# Substitutions in a minibinder against a VOC domain-containing protein

The target was a VOC domain-containing protein from Eggerthellaceae, possibly a single domain of it.

Target sequence: MAAPCVEHVAVRVRDFEAALAFFTDVMGMEITLADPASGESPLNQAWVGGIQLQRDEAGSGDYSGDVSHIGLVADDVDALLEAVYAQRGVKQAEGKPRNWFVTPFGLTIEVNGRQ

Starting binder: SRKEKVIDALKEFPEIKSVDEKALEKSDHLIAFLRKLKDGEYIYASYKVEEFEDGSVKVEIKSRFRIKN

All structures and outcomes here were computed rather than measured, with each effect judged by comparing how predicted interfaces scored.

## The binder's sheet and its neighbouring loops

The first variant changed the binder from S to D at position 27 and F to G at position 33, and it scored below the starting design, which remained the incumbent. Binder S27 had hydrogen-bonded to target D15, and binder F33 had rested against target E40. The variant could not be placed with confidence. An aspartate facing D15 would invite repulsion, and glycine tends to destabilize a strand, so either substitution could have been responsible.

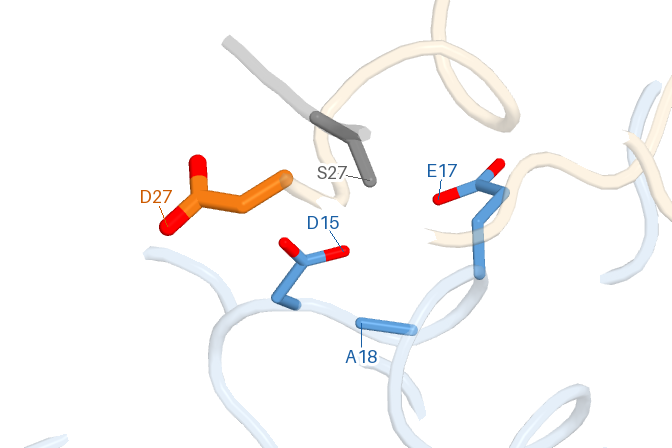
S to D at position 27, overlaid on the incumbent's pose, with the old side chain gray, the new one orange and target D15, E17 and A18 blue. Dashes in these pictures mark polar contacts in a single prediction; only those that persist from model to model count as bonds in the text.

Y to F at position 44 came out behind in the prediction. The tyrosine had leaned on target L43, and with phenylalanine the model found no reliable binding arrangement. Only a hydroxyl was removed, and the contact with L43 did not explain why that mattered.

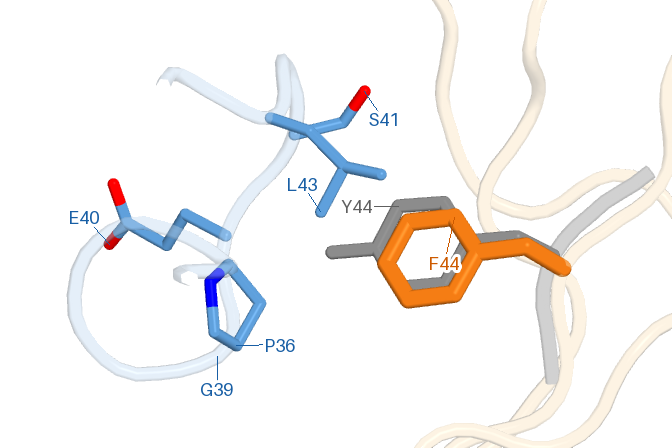
Y to F at position 44, with target P36, G39, E40, S41 and L43.

S to T at position 46 scored far above the starting design and became the incumbent. Both side chains hydrogen-bonded to target D25, while elsewhere binder I31 gained contact with target F16. Threonine keeps the hydroxyl and adds a branch that suits strands, so it may have steadied the binder's third strand and seated the sheet better against the target helix.

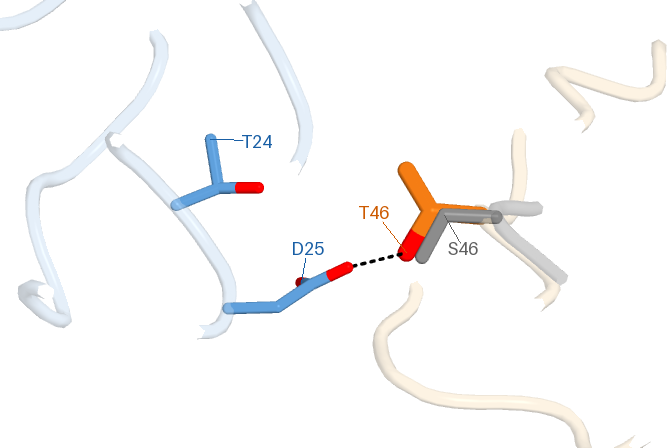
S to T at position 46, beside target T24 and D25.

Combining D to A at position 20 with Y to N at position 42 put the variant far behind the new incumbent in the prediction. Binder D20 had touched target P42, close to the acidic E17 and E57. Binder Y42 had lain against target A37 and S38, hydrogen-bonding to the A37 backbone. No dependable pose emerged. Losing the ring was a plausible cause, though the alanine could have contributed.

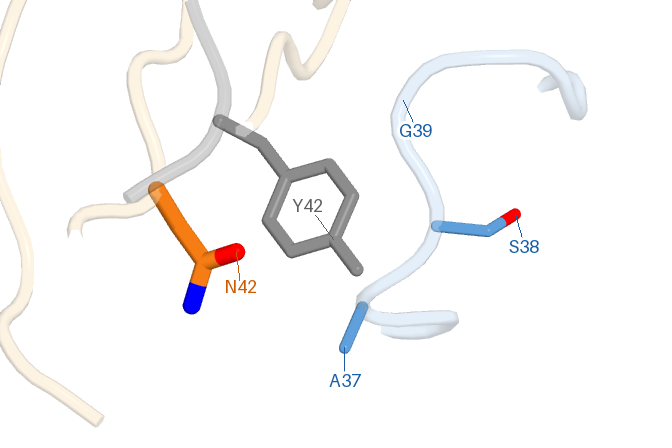
Y to N at position 42, with target A37, S38 and G39.

A variant with I to L at position 7, D to N at position 20 and I to V at position 67 was more likely to bind, by the model, and all three substitutions were carried forward. Binder N20 kept the contact with target P42 and hydrogen-bonded to target E17, where aspartate had brought like charges together. That relief seemed the likeliest source of the gain, though it was not isolated. Position 7 had no consistent target contact before or after, and binder V67 met target L33, A34 and A37 just as isoleucine had.

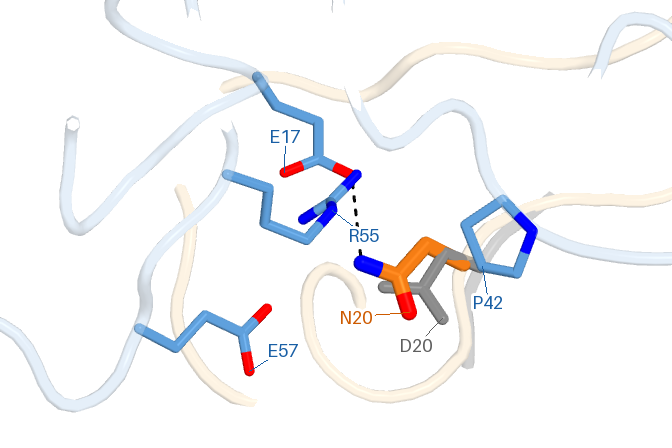
D to N at position 20, among target E17, P42, R55 and E57.

## Around target E17 and the loop from A37 to P42

K to L at position 22, L to I at position 30 and I to E at position 31 together scored far below the incumbent. Binder K22 had formed a salt bridge with target E57, binder L30 had grazed target E17, and binder I31 had nestled against target F16, E17 and L20. The variant's placement was uncertain. It probably suffered from losing the charge pair, from putting a carboxylate on a partly hydrophobic, partly acidic patch, or from both.

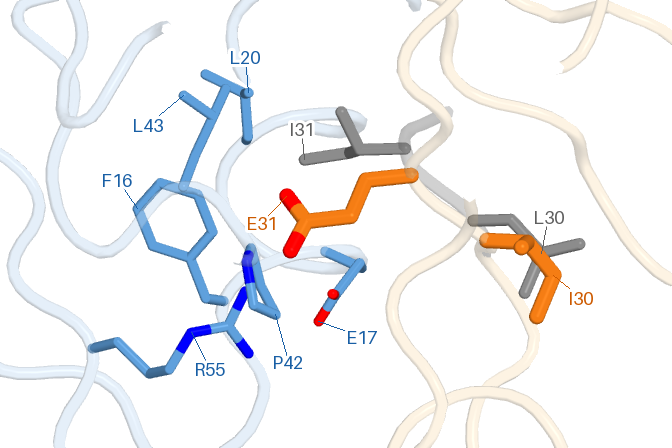
I to E at position 31 and L to I at position 30, overlaid on the incumbent's pose near target F16, E17 and L20.

The next variant carried N to S at position 20, S to D at position 27 and K to E at position 62, and the model rated it much less likely to bind. In the incumbent, binder N20 and S27 had hydrogen-bonded to target E17 and D15 respectively, and binder K62 had lain against target D25. No trustworthy pose was available for comparison, but new negative charges facing D15 and D25 suggested repulsion.

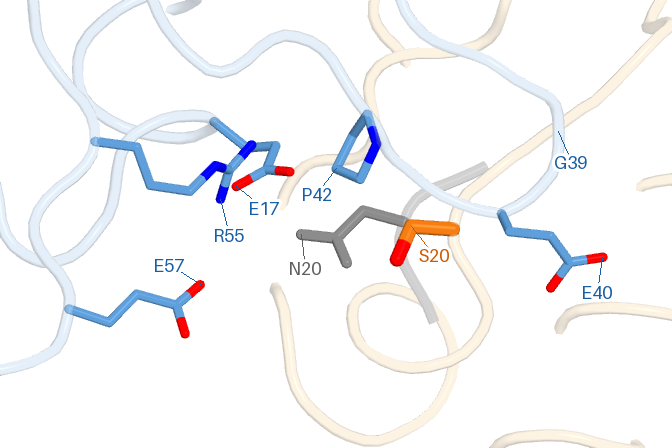
N to S at position 20, with target E17, P42, R55 and E57.

On its own, F to L at position 33 scored below the incumbent. The phenylalanine had covered target G39, whereas leucine only brushed target P42. Binder S18 lost its hydrogen bond to the G39 backbone, and binder N20 let go of target E17 and P42. New contacts from binder N20, I31 and Y42 to target S41, L43 and P36, respectively, evidently did not compensate. A flat ring may fit better over glycine's exposed backbone.

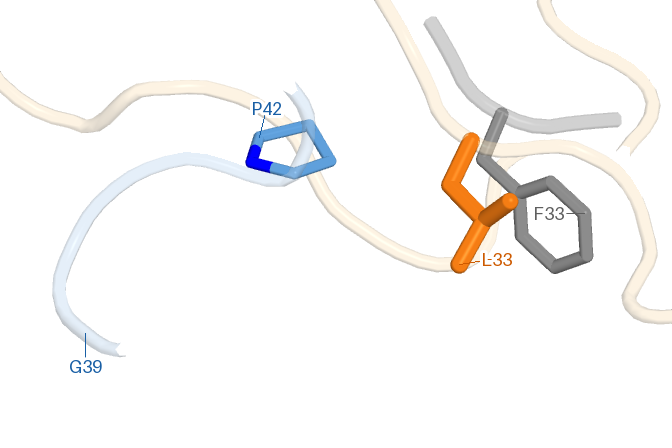
F to L at position 33, next to target G39 and P42.

Pairing F to S at position 33 with N to R at position 69 also came out behind in the prediction. Binder S33 stayed against target G39 and hydrogen-bonded to its backbone, and binder R69 touched target A37 as asparagine had. Binder Y42 added a hydrogen bond to the target S38 backbone and contact with G39, while binder Y44 lost A37. The added polar contacts may have been a poor trade for the ring, although the arginine's share was unknown.

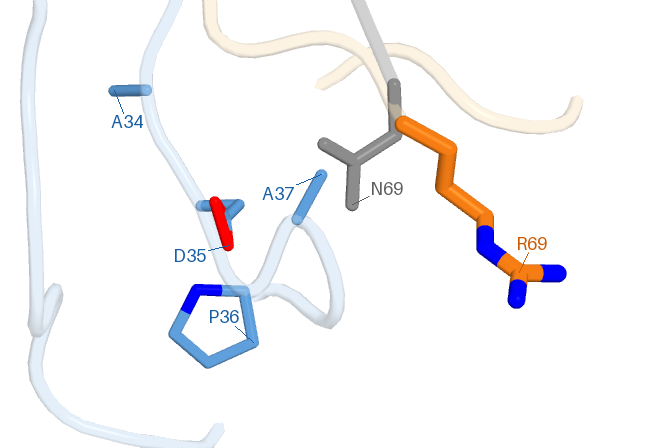
N to R at position 69, alongside target A34, D35, P36 and A37.

## Between the target helix and loop

With Y to D at position 42 and S to A at position 63, the variant scored far below the incumbent. Binder D42 only skimmed target A37, S38 and G39, without tyrosine's close fit or backbone hydrogen bond, and binder Y44 also lost contact with A37. Binder A63 lacked the hydroxyl that had bonded to target D25. Contacts with both the loop and the helix had thinned, and either loss could have mattered.

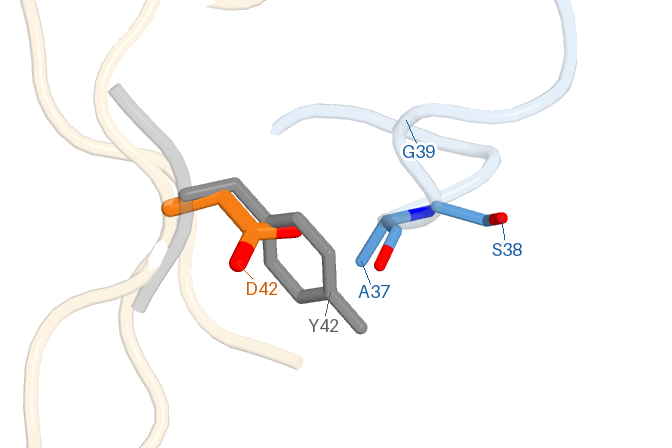
Y to D at position 42, facing target A37, S38 and G39.

A to V at position 23 scored about level with the incumbent and was not kept. Valine sat against target E17 as alanine had, while the salt bridge from binder K22 to target E57 disappeared. The site appeared to tolerate a little more bulk, and the bridge may have been dispensable or its loss offset.

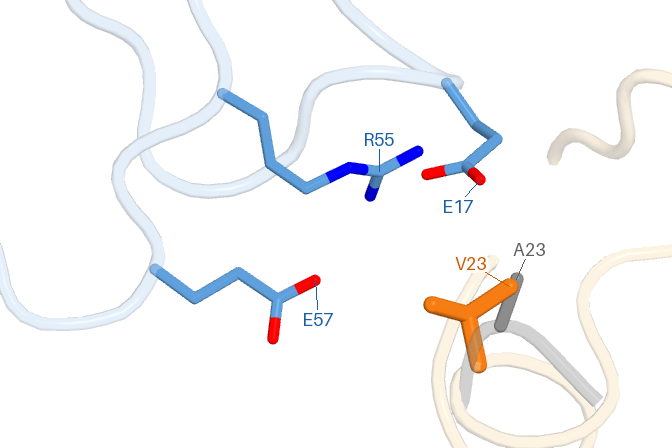
A to V at position 23, with target E17, R55 and E57.

L to F at position 30 plus K to E at position 62 fell far behind in the prediction. Binder F30, like the leucine, had only marginal contact with target E17. Binder E62 remained against target D25, now placing acid beside acid, and binder I31 lost contact with target L20. Repulsion was the more obvious explanation, but the bulkier residue at position 30 could also have disturbed the sheet.

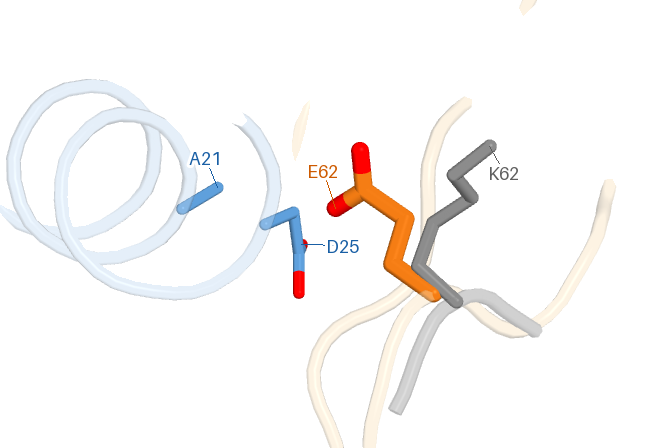
K to E at position 62, near target A21 and D25.

The prediction was essentially unchanged by Y to F at position 42, so the incumbent stayed. Phenylalanine still lay against target A37 and S38 but could not hydrogen-bond to the backbone, and binder V67 lost contact with A37. This suggested that the ring did most of the work here, unlike at position 44, where the same substitution had been costly.

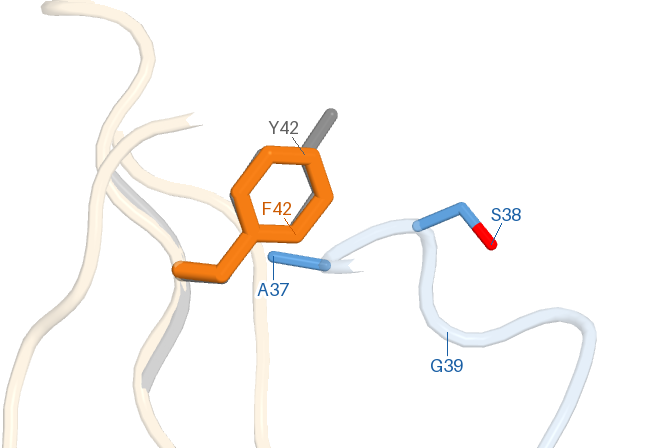
Y to F at position 42, beside target A37, S38 and G39.

A variant combining N to L at position 20, Y to M at position 42 and K to M at position 62 was far less likely to bind, by the model. It gave up the amide that bonded to target E17, the ring on target A37 and S38, and the positive charge beside target D25. No convincing complex was predicted. Aliphatic side chains were presumably a poor match for at least one of these sites.

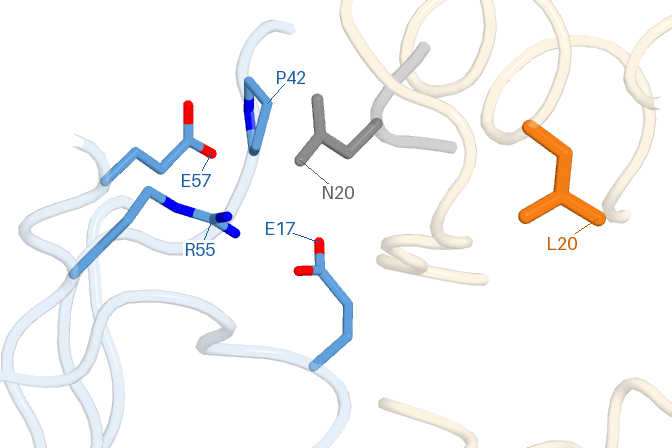
N to L at position 20, overlaid on the incumbent's pose with target E17, P42, R55 and E57.

H to N at position 29, made together with S to A at position 63, scored far below the incumbent. Binder N29 kept target E17 and A21 but no longer reached A18, and binder A63 made no stable target contact. Hydrogen bonds from binder S18, S27 and T46 to target G39, D15 and D25, respectively, also vanished. Leaving D25 without its hydroxyl partners at positions 46 and 63 probably hurt, though the smaller residue at position 29 may have shared the blame.

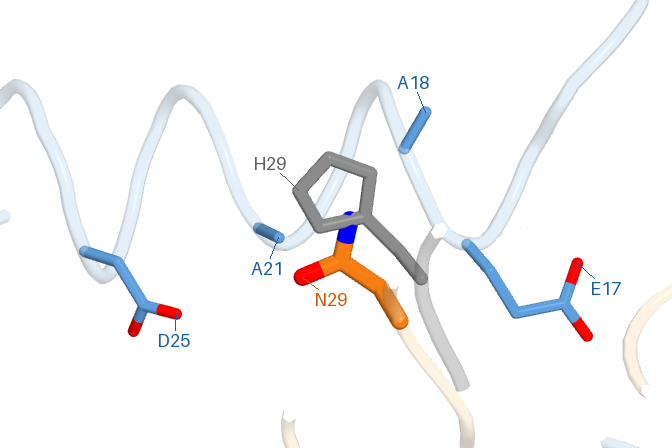
H to N at position 29, along target E17, A18, A21 and D25.

The single substitution Y to R at position 42 came out behind in the prediction. Arginine made only glancing contact with target P36 and G39, in place of tyrosine's hold on A37 and S38. Binder S18 and N20 lost their hydrogen bonds, and binder F33 came away from target G39. Even on this acidic target, a flexible positive side chain apparently could not stand in for the ring.

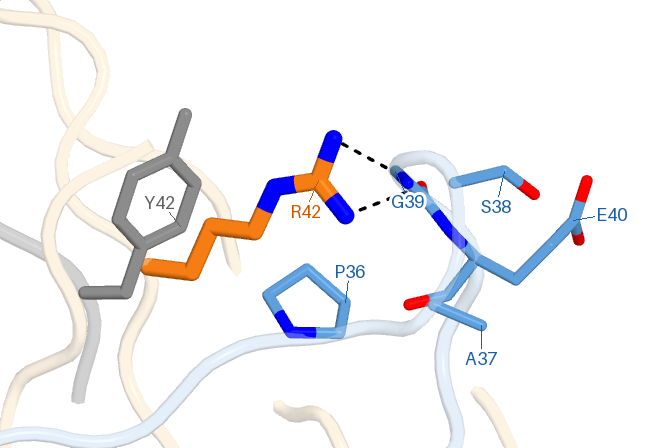
Y to R at position 42, with the target loop from P36 to E40.

## The interface and its margins

K to F at position 26, Y to T at position 42 and S to N at position 63 gave a variant that scored far below the incumbent. Binder K26 had made no lasting target contact, whereas binder Y42 had engaged target A37 and S38, and binder S63 had bonded to target D25. The model could not position the variant reliably. Losing the ring fitted the other results at position 42, but the three effects could not be separated.

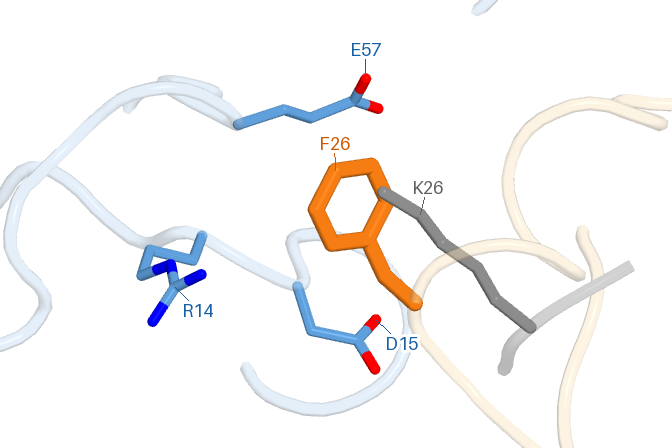
K to F at position 26, overlaid on the incumbent's pose near target R14, D15 and E57.

L to A at position 30 with R to E at position 35 came out ahead in the prediction and became the incumbent. Binder A30 grazed target E17 just as leucine had, position 35 had no consistent target contact in either form, and binder V67 lost contact with target A37. These contacts did not explain the gain. Both substitutions lay in the binder's second strand, so an indirect effect on its fold was possible.

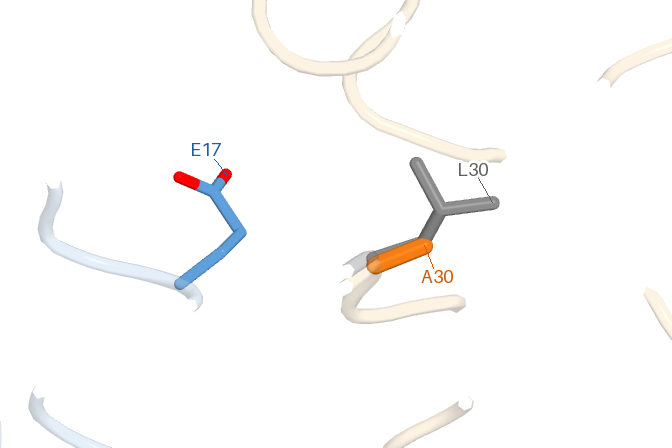
L to A at position 30, near target E17.

## What the target wants from a binder

The best design overall scored far above the start and had a confidently predicted interface. It carried I to L at position 7, D to N at position 20, L to A at position 30, R to E at position 35, S to T at position 46 and I to V at position 67.

Final binder: SRKEKVLDALKEFPEIKSVNEKALEKSDHAIAFLEKLKDGEYIYATYKVEEFEDGSVKVEIKSRFRVKN

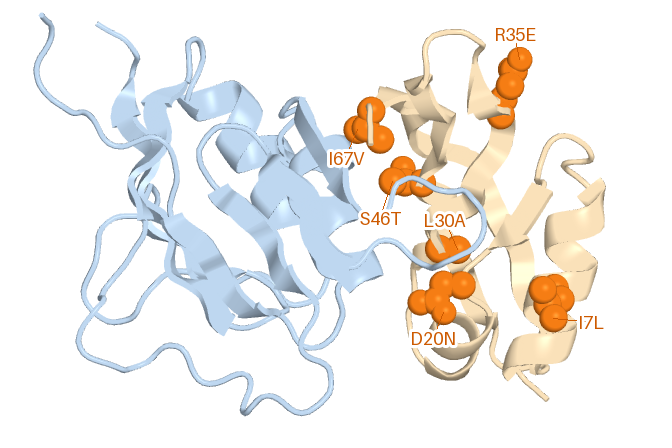
The whole final complex, with the target pale blue, the binder pale orange and side chains that differ from the start as orange spheres.

The predictions favored neutral hydrogen-bond donors opposite the target's acids: binder T46 and S63 at target D25, binder N20 at target E17, and binder S27 at target D15. Threonine at position 46 gave the only gain traced to a single substitution. Among these polar contacts, binder H29 and I31 lay on the target helix, binder F65 met target L20, I31 and L43, and binder V67 met target L33 and A34.

Along the target loop from A37 to L43, the model preferred aromatic binder residues: phenylalanine at position 33, tyrosine or phenylalanine at position 42, and tyrosine at position 44.

The predictions argued against removing those rings, and against acidic residues at binder positions 20, 27, 31 and 62, although the evidence on charge came entirely from combined substitutions. Negative charge was tolerated at position 35, off the contact surface, so the thing to avoid appeared to be a carboxylate directly facing one of the target's own.